A tryptophan on one helix of the target, just ahead of a short loop, was the landmark of this site on the IrrE N-terminal-like domain-containing protein from Actinomycetes. The binder was a 76-residue minibinder. All structures and binding outcomes described here were computed, not measured.

Target sequence: MWDPQRTADEYGVPVHVVRLPDGLAGCTDGAQVWVDDRLTHTERRCTLAHELVHVWAGHTGHQSPKVEAWVRRTTTRLLLRGHDVERVLRTEPTLWDAAERLGVTVPVLTDHLHTTQGAHLSRVK

Starting binder sequence: QSLTLKEIFRLAMKDEESKRIAFKLLVERFKKGELENLDDFEKDMIISFLEQFIKSKGVTEEEREQAEEIIKALEQ

Computed backbone of the complex, before any changes:
């Protein structure tokens, strides 16, 4: 399972765990990352991964919706690398159990399903 | 001086013309064997860019095939 904290350390990207404004899980100035100190371990993993994509891509401020969608897709690929997501979905009773097994939040897993399959989203139904 | 992989990627994010230039630079690096020994983060960043590039308007069949070849090599 890929660890974004190790990647941040390898690239010399400081990560600060601090209290952020309500509704803000993480942010970056393009050189370092701040993550909210109230995040669960899984939320922190997903949030740090997202901010690292911004840092490596050179994003220092506001990004368009298209760029943010690309960032989310790239983040999801990184977080799920090496997992057989379809097998996990077949064997776990709920989407929440599958997300927990995969070490990601439900929104991240949902984004993956939308990205890989417009046609197979009916699993939730 | 040649651009680093990170600098090529940042060029790709500027606009559509720069995106095509970045793609051509990646293809040249691949042909020279300079996309070997990438870590998983770097691989996924490049794969994600190439997948978006293939969906861009005006991409030729040759460009698509070049992009797919690189993706396949990085996914192994």
């Amino acid at each position: 399972m890929w660890d974004p904290q190790r990647t941040a350390d390898e690239y010399g990207v400081p990560v600060h765990v601090v209290r952020l404004p309500d509704g803000l899980a993480g942010c970056t100035d393009g050189a370092q990352v701040w993550v909210d100190d109230r995040l669960t371990h899984t939320e922190r993993r997903c949030t740090l991964a997202h901010e690292l994509v911004h840092v490596w891509a050179g994003h220092t401020g506001h990004q368009s919706p298209k760029v943010e969608a690309w960032v989310r897709r790239t983040t999801t690929r990184l977080l799920l690398r090496g997992h057989d997501v379809e097998r996990v979905l077949r064997t776990e009773p709920t989407l929440w159990d599958a997300a927990e097994r995969l070490g990601v939040t439900v929104p991240v897993l949902t984004d993956h399903l939308h990205t890989t399959q417009g046609a197979h989203l009916s699993r939730v139904k | 001086q040649s651009l680093t992989l990170k600098e090529i990627f940042r060029l790709a994010m500027k606009d559509e013309e720069s995106k095509r230039i970045a793609f051509k630079l990646l293809v040249e690096r691949f042909k020279k064997g300079e996309l070997e020994n990438l870590d998983d983060f770097e691989k996924d960043m490049i794969i994600s860019f190439l997948e978006q590039f293939i969906k861009s308007k005006g991409v030729t069949e040759e460009e698509r095939e070049q992009a797919e070849e690189i993706i396949k090599a990085l996914e192994q």

That tryptophan, W56, shared the target surface with a second one, W70, and with the arginines R73, R77 and R81. The binder's first helix lay along target residues 55–58, and its third helix crossed the aromatic residues and the arginines. Each variant carried one or more swaps in the binder and was compared with the baseline, the best design up to that point.

## Variant 1

D39S+F41Y+E42D+E75R in the binder was predicted to weaken binding greatly. No reliable complex emerged, and the baseline was kept. Binder F41 had nestled among target W2, T7, Y11, L52, W56 and L78, while D39 had hydrogen-bonded to target Y11. A hydroxyl may have been unwelcome in that largely nonpolar pocket, but the four swaps could not be separated.

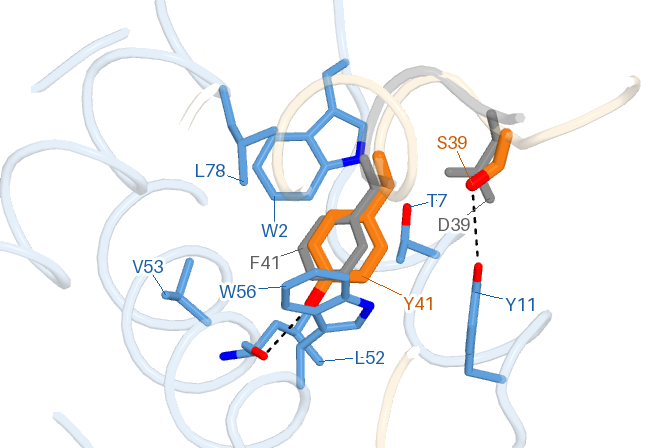
F41Y and D39S near target W2, Y11, W56 and L78, with old side chains gray, new ones orange and target residues blue. Here and below, any dashes link polar atoms that lie close in one sampled model; the description keeps to bonds found in a majority of the models.

## Variant 2

Upon R10F+I47T, the complex was predicted to form far less readily. The binder could not be placed with confidence, and both swaps were dropped. Binder R10 had hydrogen-bonded to the backbone of target V55 and W56, which a phenylalanine side chain cannot do. I47 had rested against target R77, so either change could have contributed.

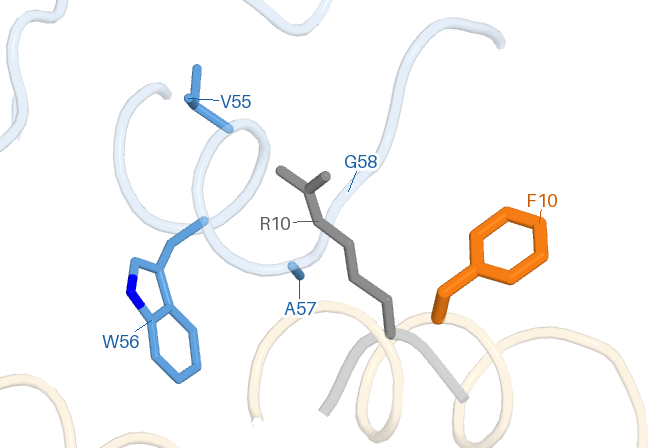
R10F beside target V55, W56, A57 and G58.

## Variant 3

Engineered into the baseline, K6L+R10P+D40E+K43E loosened predicted binding severely. The variant had no dependable docked structure and was discarded. Proline removed the hydrogen-bonding side chain at binder position 10 and may also have distorted the first helix. The swaps additionally altered K6, which had touched target W56, and D40, which had paired with target R81.

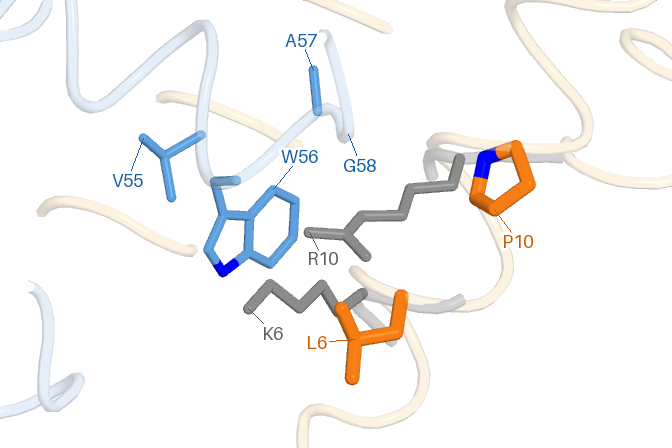
R10P and K6L near target residues 55–58, with the variant laid onto the earlier design's pose.

## Variant 4

With D40Y+S48L in place, predicted binding fell steeply. The binding mode became uncertain, and neither swap was kept. Tyrosine could not reproduce the salt bridge from binder D40 to target R81. The small S48 had sat close against target W70 and T74, hydrogen-bonding to both, and leucine was plausibly too bulky there.

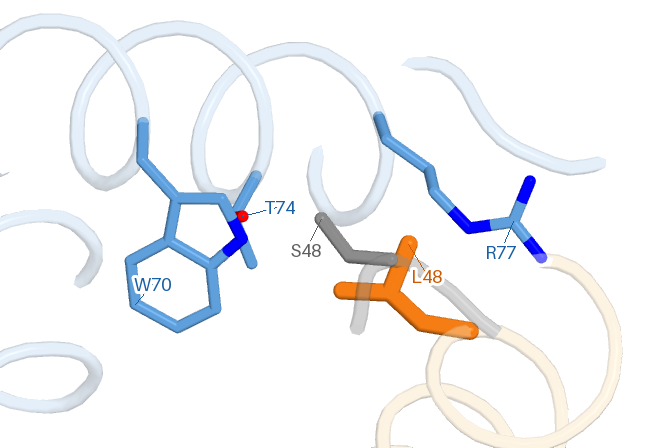
S48L beside target W70, T74 and R77.

## Variant 5

Relative to the baseline, E42Q+S48G gave a roughly equivalent binder in the prediction, and the baseline stood. Binder G48 retained the backbone hydrogen bond to target W70 but lost the serine's side-chain contacts, and Q42 only grazed target Y11 and W56. New contacts elsewhere, including binder F41 with target V53, may have compensated. Small size seemed to matter more at position 48 than the hydroxyl.

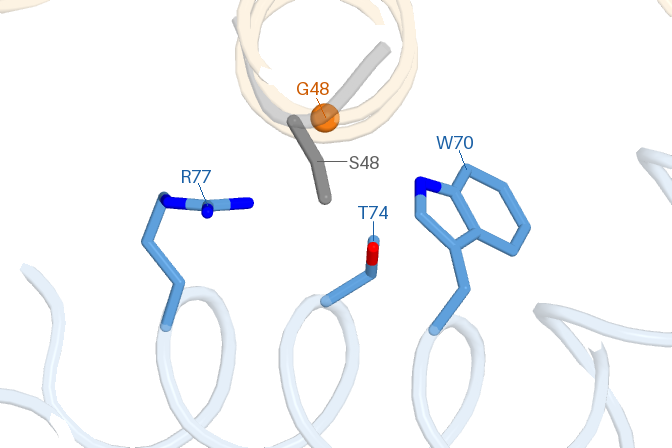
S48G beside target W70, T74 and R77.

## Variant 6

F41Y+D44L in the binder weakened computed binding and was rejected. Binder Y41 hydrogen-bonded to the backbone of target L52 and W56 but no longer reached W2 or L78. L44 touched target W2, L78 and R81, while the salt bridges from both D44 and D40 to R81 disappeared. The new hydrogen bonds apparently did not make up for these losses.

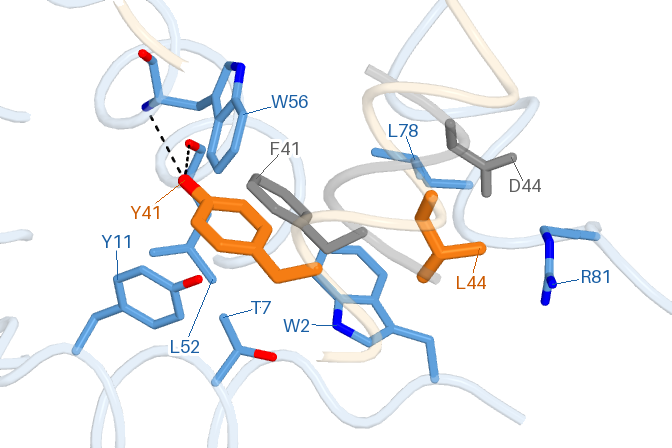
F41Y and D44L among target W2, Y11, L52, W56, L78 and R81.

## Variant 7

Upon K6H+E51W, the modelled complex formed about as readily, and the baseline was unchanged. Binder H6 stayed against target W56 and added a hydrogen bond to its backbone. W51 gave up the glutamate's salt bridges to target R73 and R77 and made little contact in return. A gain and a loss may have cancelled.

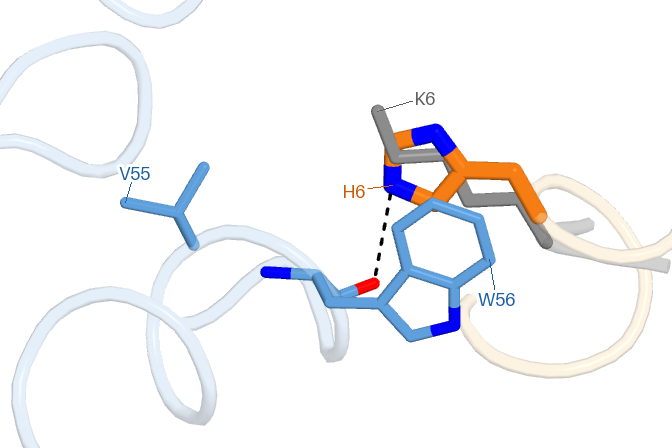
K6H beside target V55 and W56.

## Variant 8

Engineered into the baseline, K6R+D44V tightened predicted binding, and this variant became the new baseline. Binder R6 kept the contact with target W56 and hydrogen-bonded to the V55 backbone. V44 lost the aspartate's salt bridge but still lay against target R77, L78 and R81, where a compact nonpolar group could suit the leucine and the arginine stems. Binder R10 and E51 each lost some contacts, and neither swap could be credited alone.

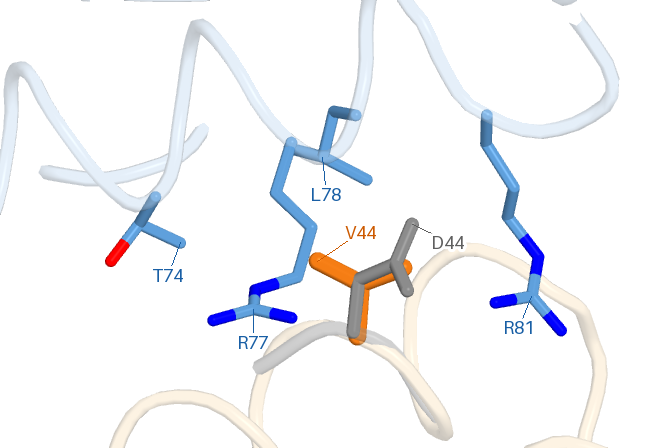
D44V beside target T74, R77, L78 and R81.

## Variant 9

With R10E+F41R in place, expected binding dropped sharply. No trustworthy complex was obtained, and the baseline was retained. Arginine at binder position 41 brought a charge to the pocket that phenylalanine had filled. Glutamate at position 10, where arginine had met target G58, could not donate hydrogen bonds to nearby backbone carbonyls. Either could have been costly.

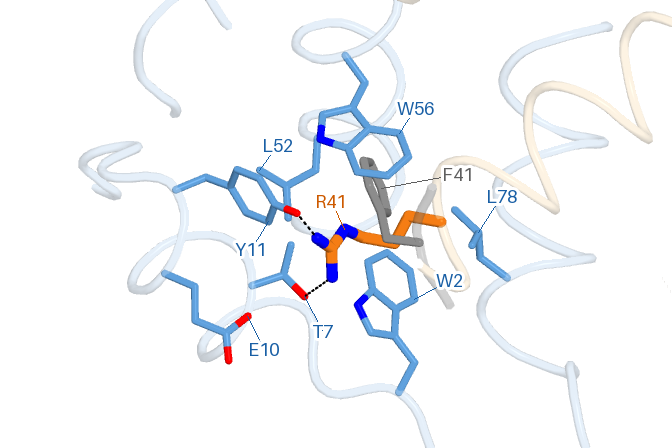
F41R among target W2, T7, E10, Y11, L52, W56 and L78.

## Variant 10

Relative to the baseline, R6Q made a better predicted binder and was carried forward. Binder Q6 still leaned on target W56, but its hydrogen bond moved from the backbone of V55 to that of W56. Binder R10 also regained its W56 hydrogen bond and A57 contact. The shorter, neutral amide may have left more room for that neighbour.

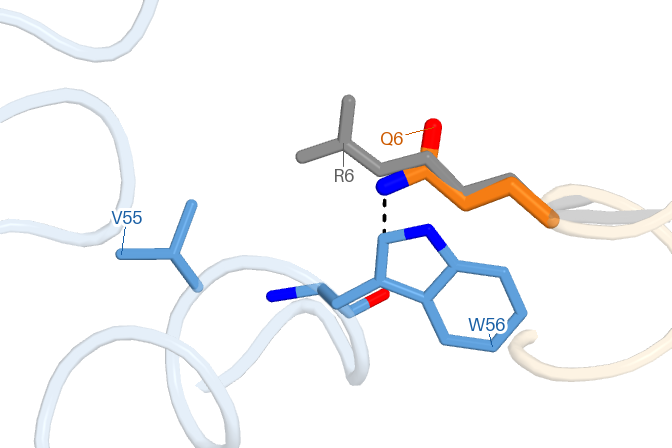
R6Q beside target V55 and W56.

## Variant 11

R10Q in the binder left predicted binding essentially as it was and was not adopted. Binder Q10 lost the hydrogen bond to target V55 but kept the one to the W56 backbone, along with the A57 and G58 contacts. This single swap suggested that a positive charge was dispensable here when a hydrogen-bond donor remained.

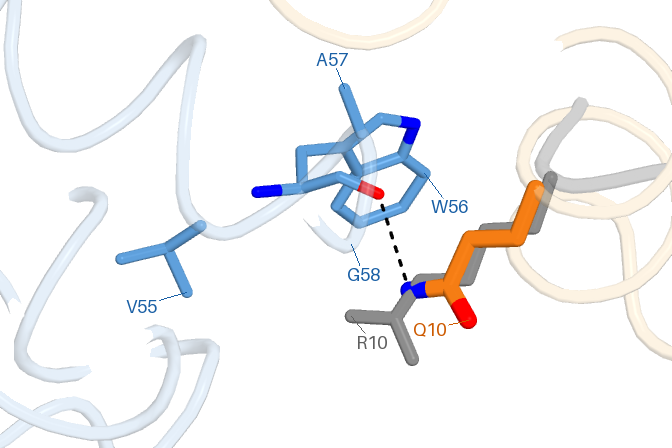
R10Q beside target V55, W56, A57 and G58.

## Variant 12

Upon Q6V+R10L, the complex was computed to form much less readily, and the pair was discarded. Binder V6 still touched target W56, whereas L10 scarcely reached A57 and G58. Neither side chain could hydrogen-bond to the target backbone, which probably left the carbonyls at the end of that helix without partners from the binder.

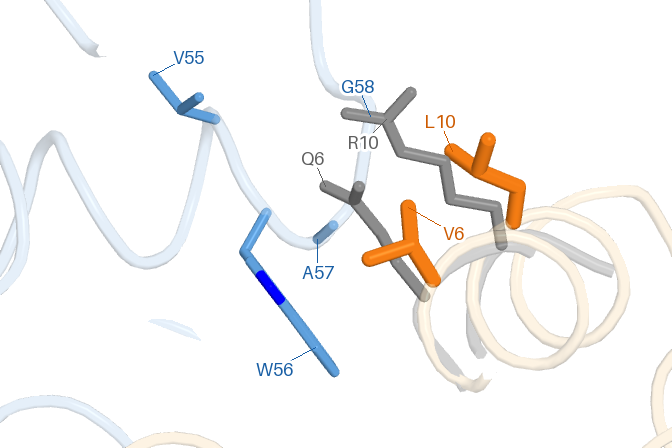
R10L and Q6V beside target V55, W56, A57 and G58.

## Variant 13

Engineered into the baseline, F9V+R10Q+M13E+Q52R loosened modelled binding substantially and was set aside. Binder V9 kept only target W56 of the phenylalanine's partners, losing A57 and W70. Q10 bonded to the W56 backbone as in variant 11, E13 hydrogen-bonded to target H59, and R52 remained against W70. Binder D39 also lost its hydrogen bond to target Y11. These contacts did not single out a cause.

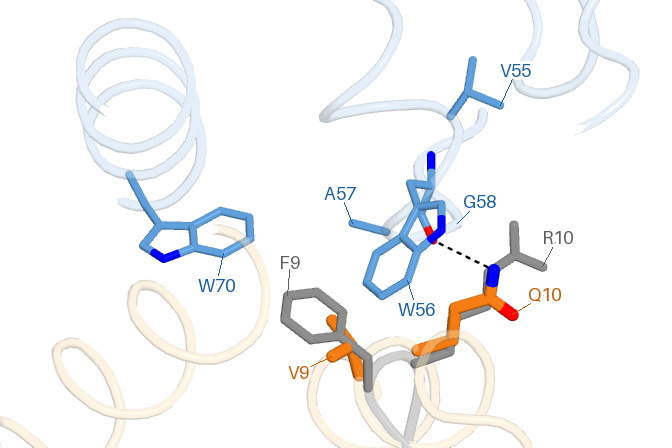
R10Q and F9V beside target residues 55–58 and W70.

## Variant 14

With L74D in place, predicted binding stayed level, so the baseline was kept. Binder L74, on the fourth helix, had hydrogen-bonded to target R81 through its backbone, and D74 formed a salt bridge instead. Exchanging one polar link for another, probably near solvent, appeared to gain little.

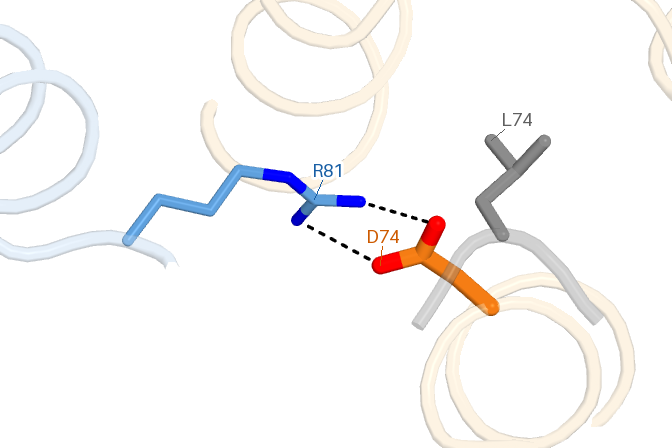
L74D beside target R81.

## Variant 15

Relative to the baseline, F9I+E51T yielded a comparable binder by prediction and was not retained. Binder I9 touched only target W56, and T51 lost the salt bridge to target R77. Binder M45 now reached target W70, perhaps covering for the missing ring. Neither the aromatic at position 9 nor the acid at 51 appeared essential.

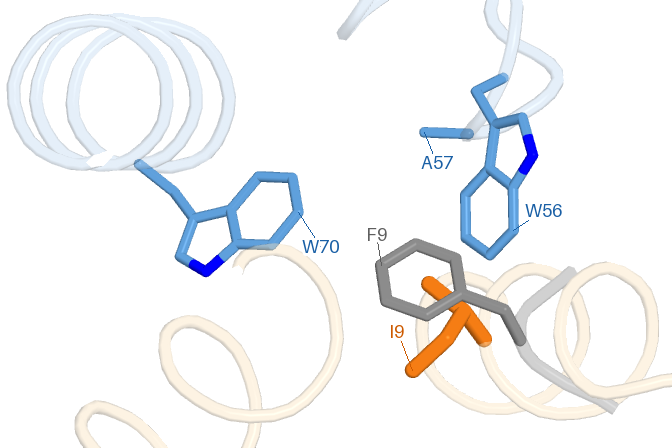
F9I beside target W56, A57 and W70.

## Variant 16

R10H+K43E in the binder left computed binding about the same, and the baseline remained. Like glutamine, binder H10 hydrogen-bonded to the target W56 backbone and lay against A57 and G58. E43 turned a like-charge approach to target R81 into a salt bridge, yet the variant showed no net benefit.

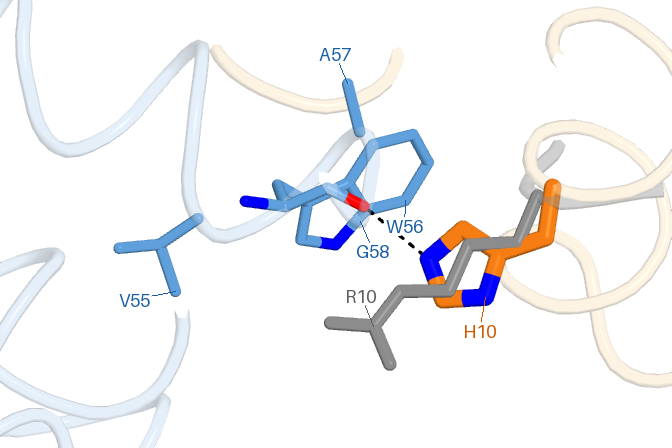
R10H beside target V55, W56, A57 and G58.

## Variant 17

Upon L5P+F9V+R10Q+M13Q, the complex was predicted to form more readily, and all four swaps entered the baseline. Binder M13 had only brushed target A57, whereas Q13 settled against A57 and W70 and hydrogen-bonded to H59. V9 and Q10 made the same contacts as in variant 13, and P5 remained marginal to the interface. Q13 may have replaced the W70 contact lost with F9, which E13 had not done. However, the two variants also differed at binder positions 5 and 52.

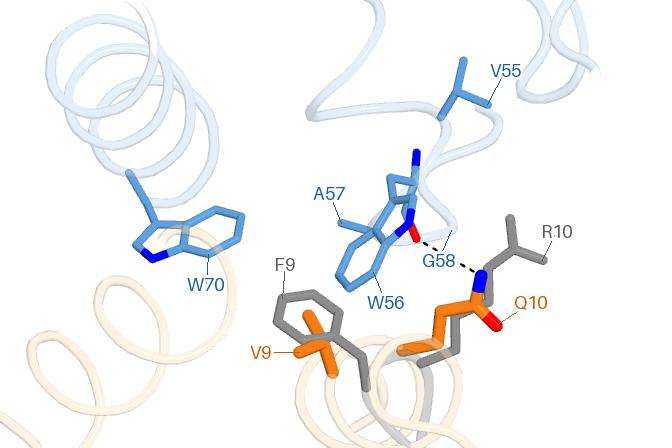
R10Q and F9V beside target V55, W56, A57, G58 and W70.

## Variant 18

Engineered into the baseline, F49M+K55E tightened predicted binding, and both swaps were kept. Binder K55 had placed a positive charge near target R73, and E55 formed a salt bridge with it. M49, like the phenylalanine, hardly met target W70. Binder V9 and Q13 gained contacts with target A57 and H59, respectively, while F41 and S48 lost some. The charge reversal was the more evident explanation, although it was not tested alone.

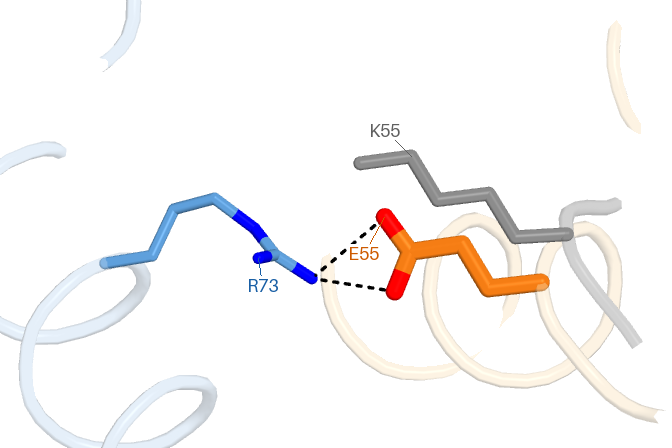
K55E beside target R73.

## The resulting design

Variant 18 was the best design overall. It had a confidently modelled interface and was predicted to bind far better than the start, from which it differed by L5P+K6Q+F9V+R10Q+M13Q+D44V+F49M+K55E.

Final binder sequence: QSLTPQEIVQLAQKDEESKRIAFKLLVERFKKGELENLDDFEKVMIISMLEQFIESKGVTEEEREQAEEIIKALEQ

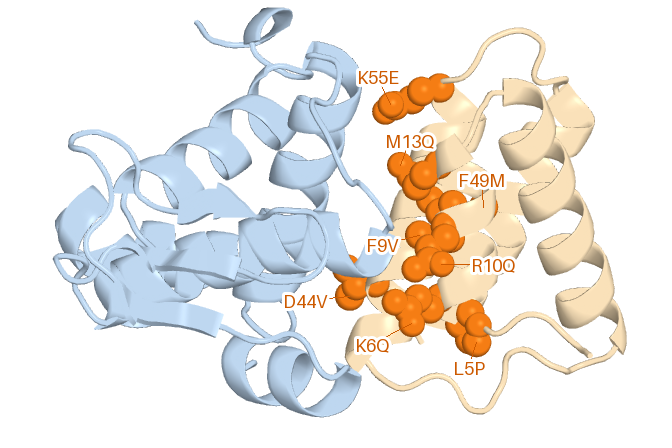
The whole final complex, with the target pale blue, the binder pale orange and side chains that differ from the start as orange spheres.

On the binder's first helix, the predictions favored hydrogen-bond donors at positions 6 and 10, facing the backbone around target W56. Glutamine served at both, and arginine or histidine was also workable. Every variant with a nonpolar residue at either position fared much worse, although always alongside other swaps. Position 9 could be a modest aliphatic residue, and in the best design it was paired with a glutamine at 13 that reached target H59 and W70.

On the third helix, the predictions favored keeping F41 in the pocket lined by target W2, Y11, W56 and L78, with M45 beside it against V53 and W56. They also favored a compact valine at 44 and a small residue at 48, next to target W70 and T74. Acids at binder positions 40, 51 and 55 complemented target R81, R77 and R73, though the one at 51 was replaceable and further salt bridges to R81 brought no clear gain. The changes to avoid, as inferred from combined swaps, were a hydroxyl or charge at 41, bulk at 48, and loss of the hydrogen-bond donors at 6 and 10.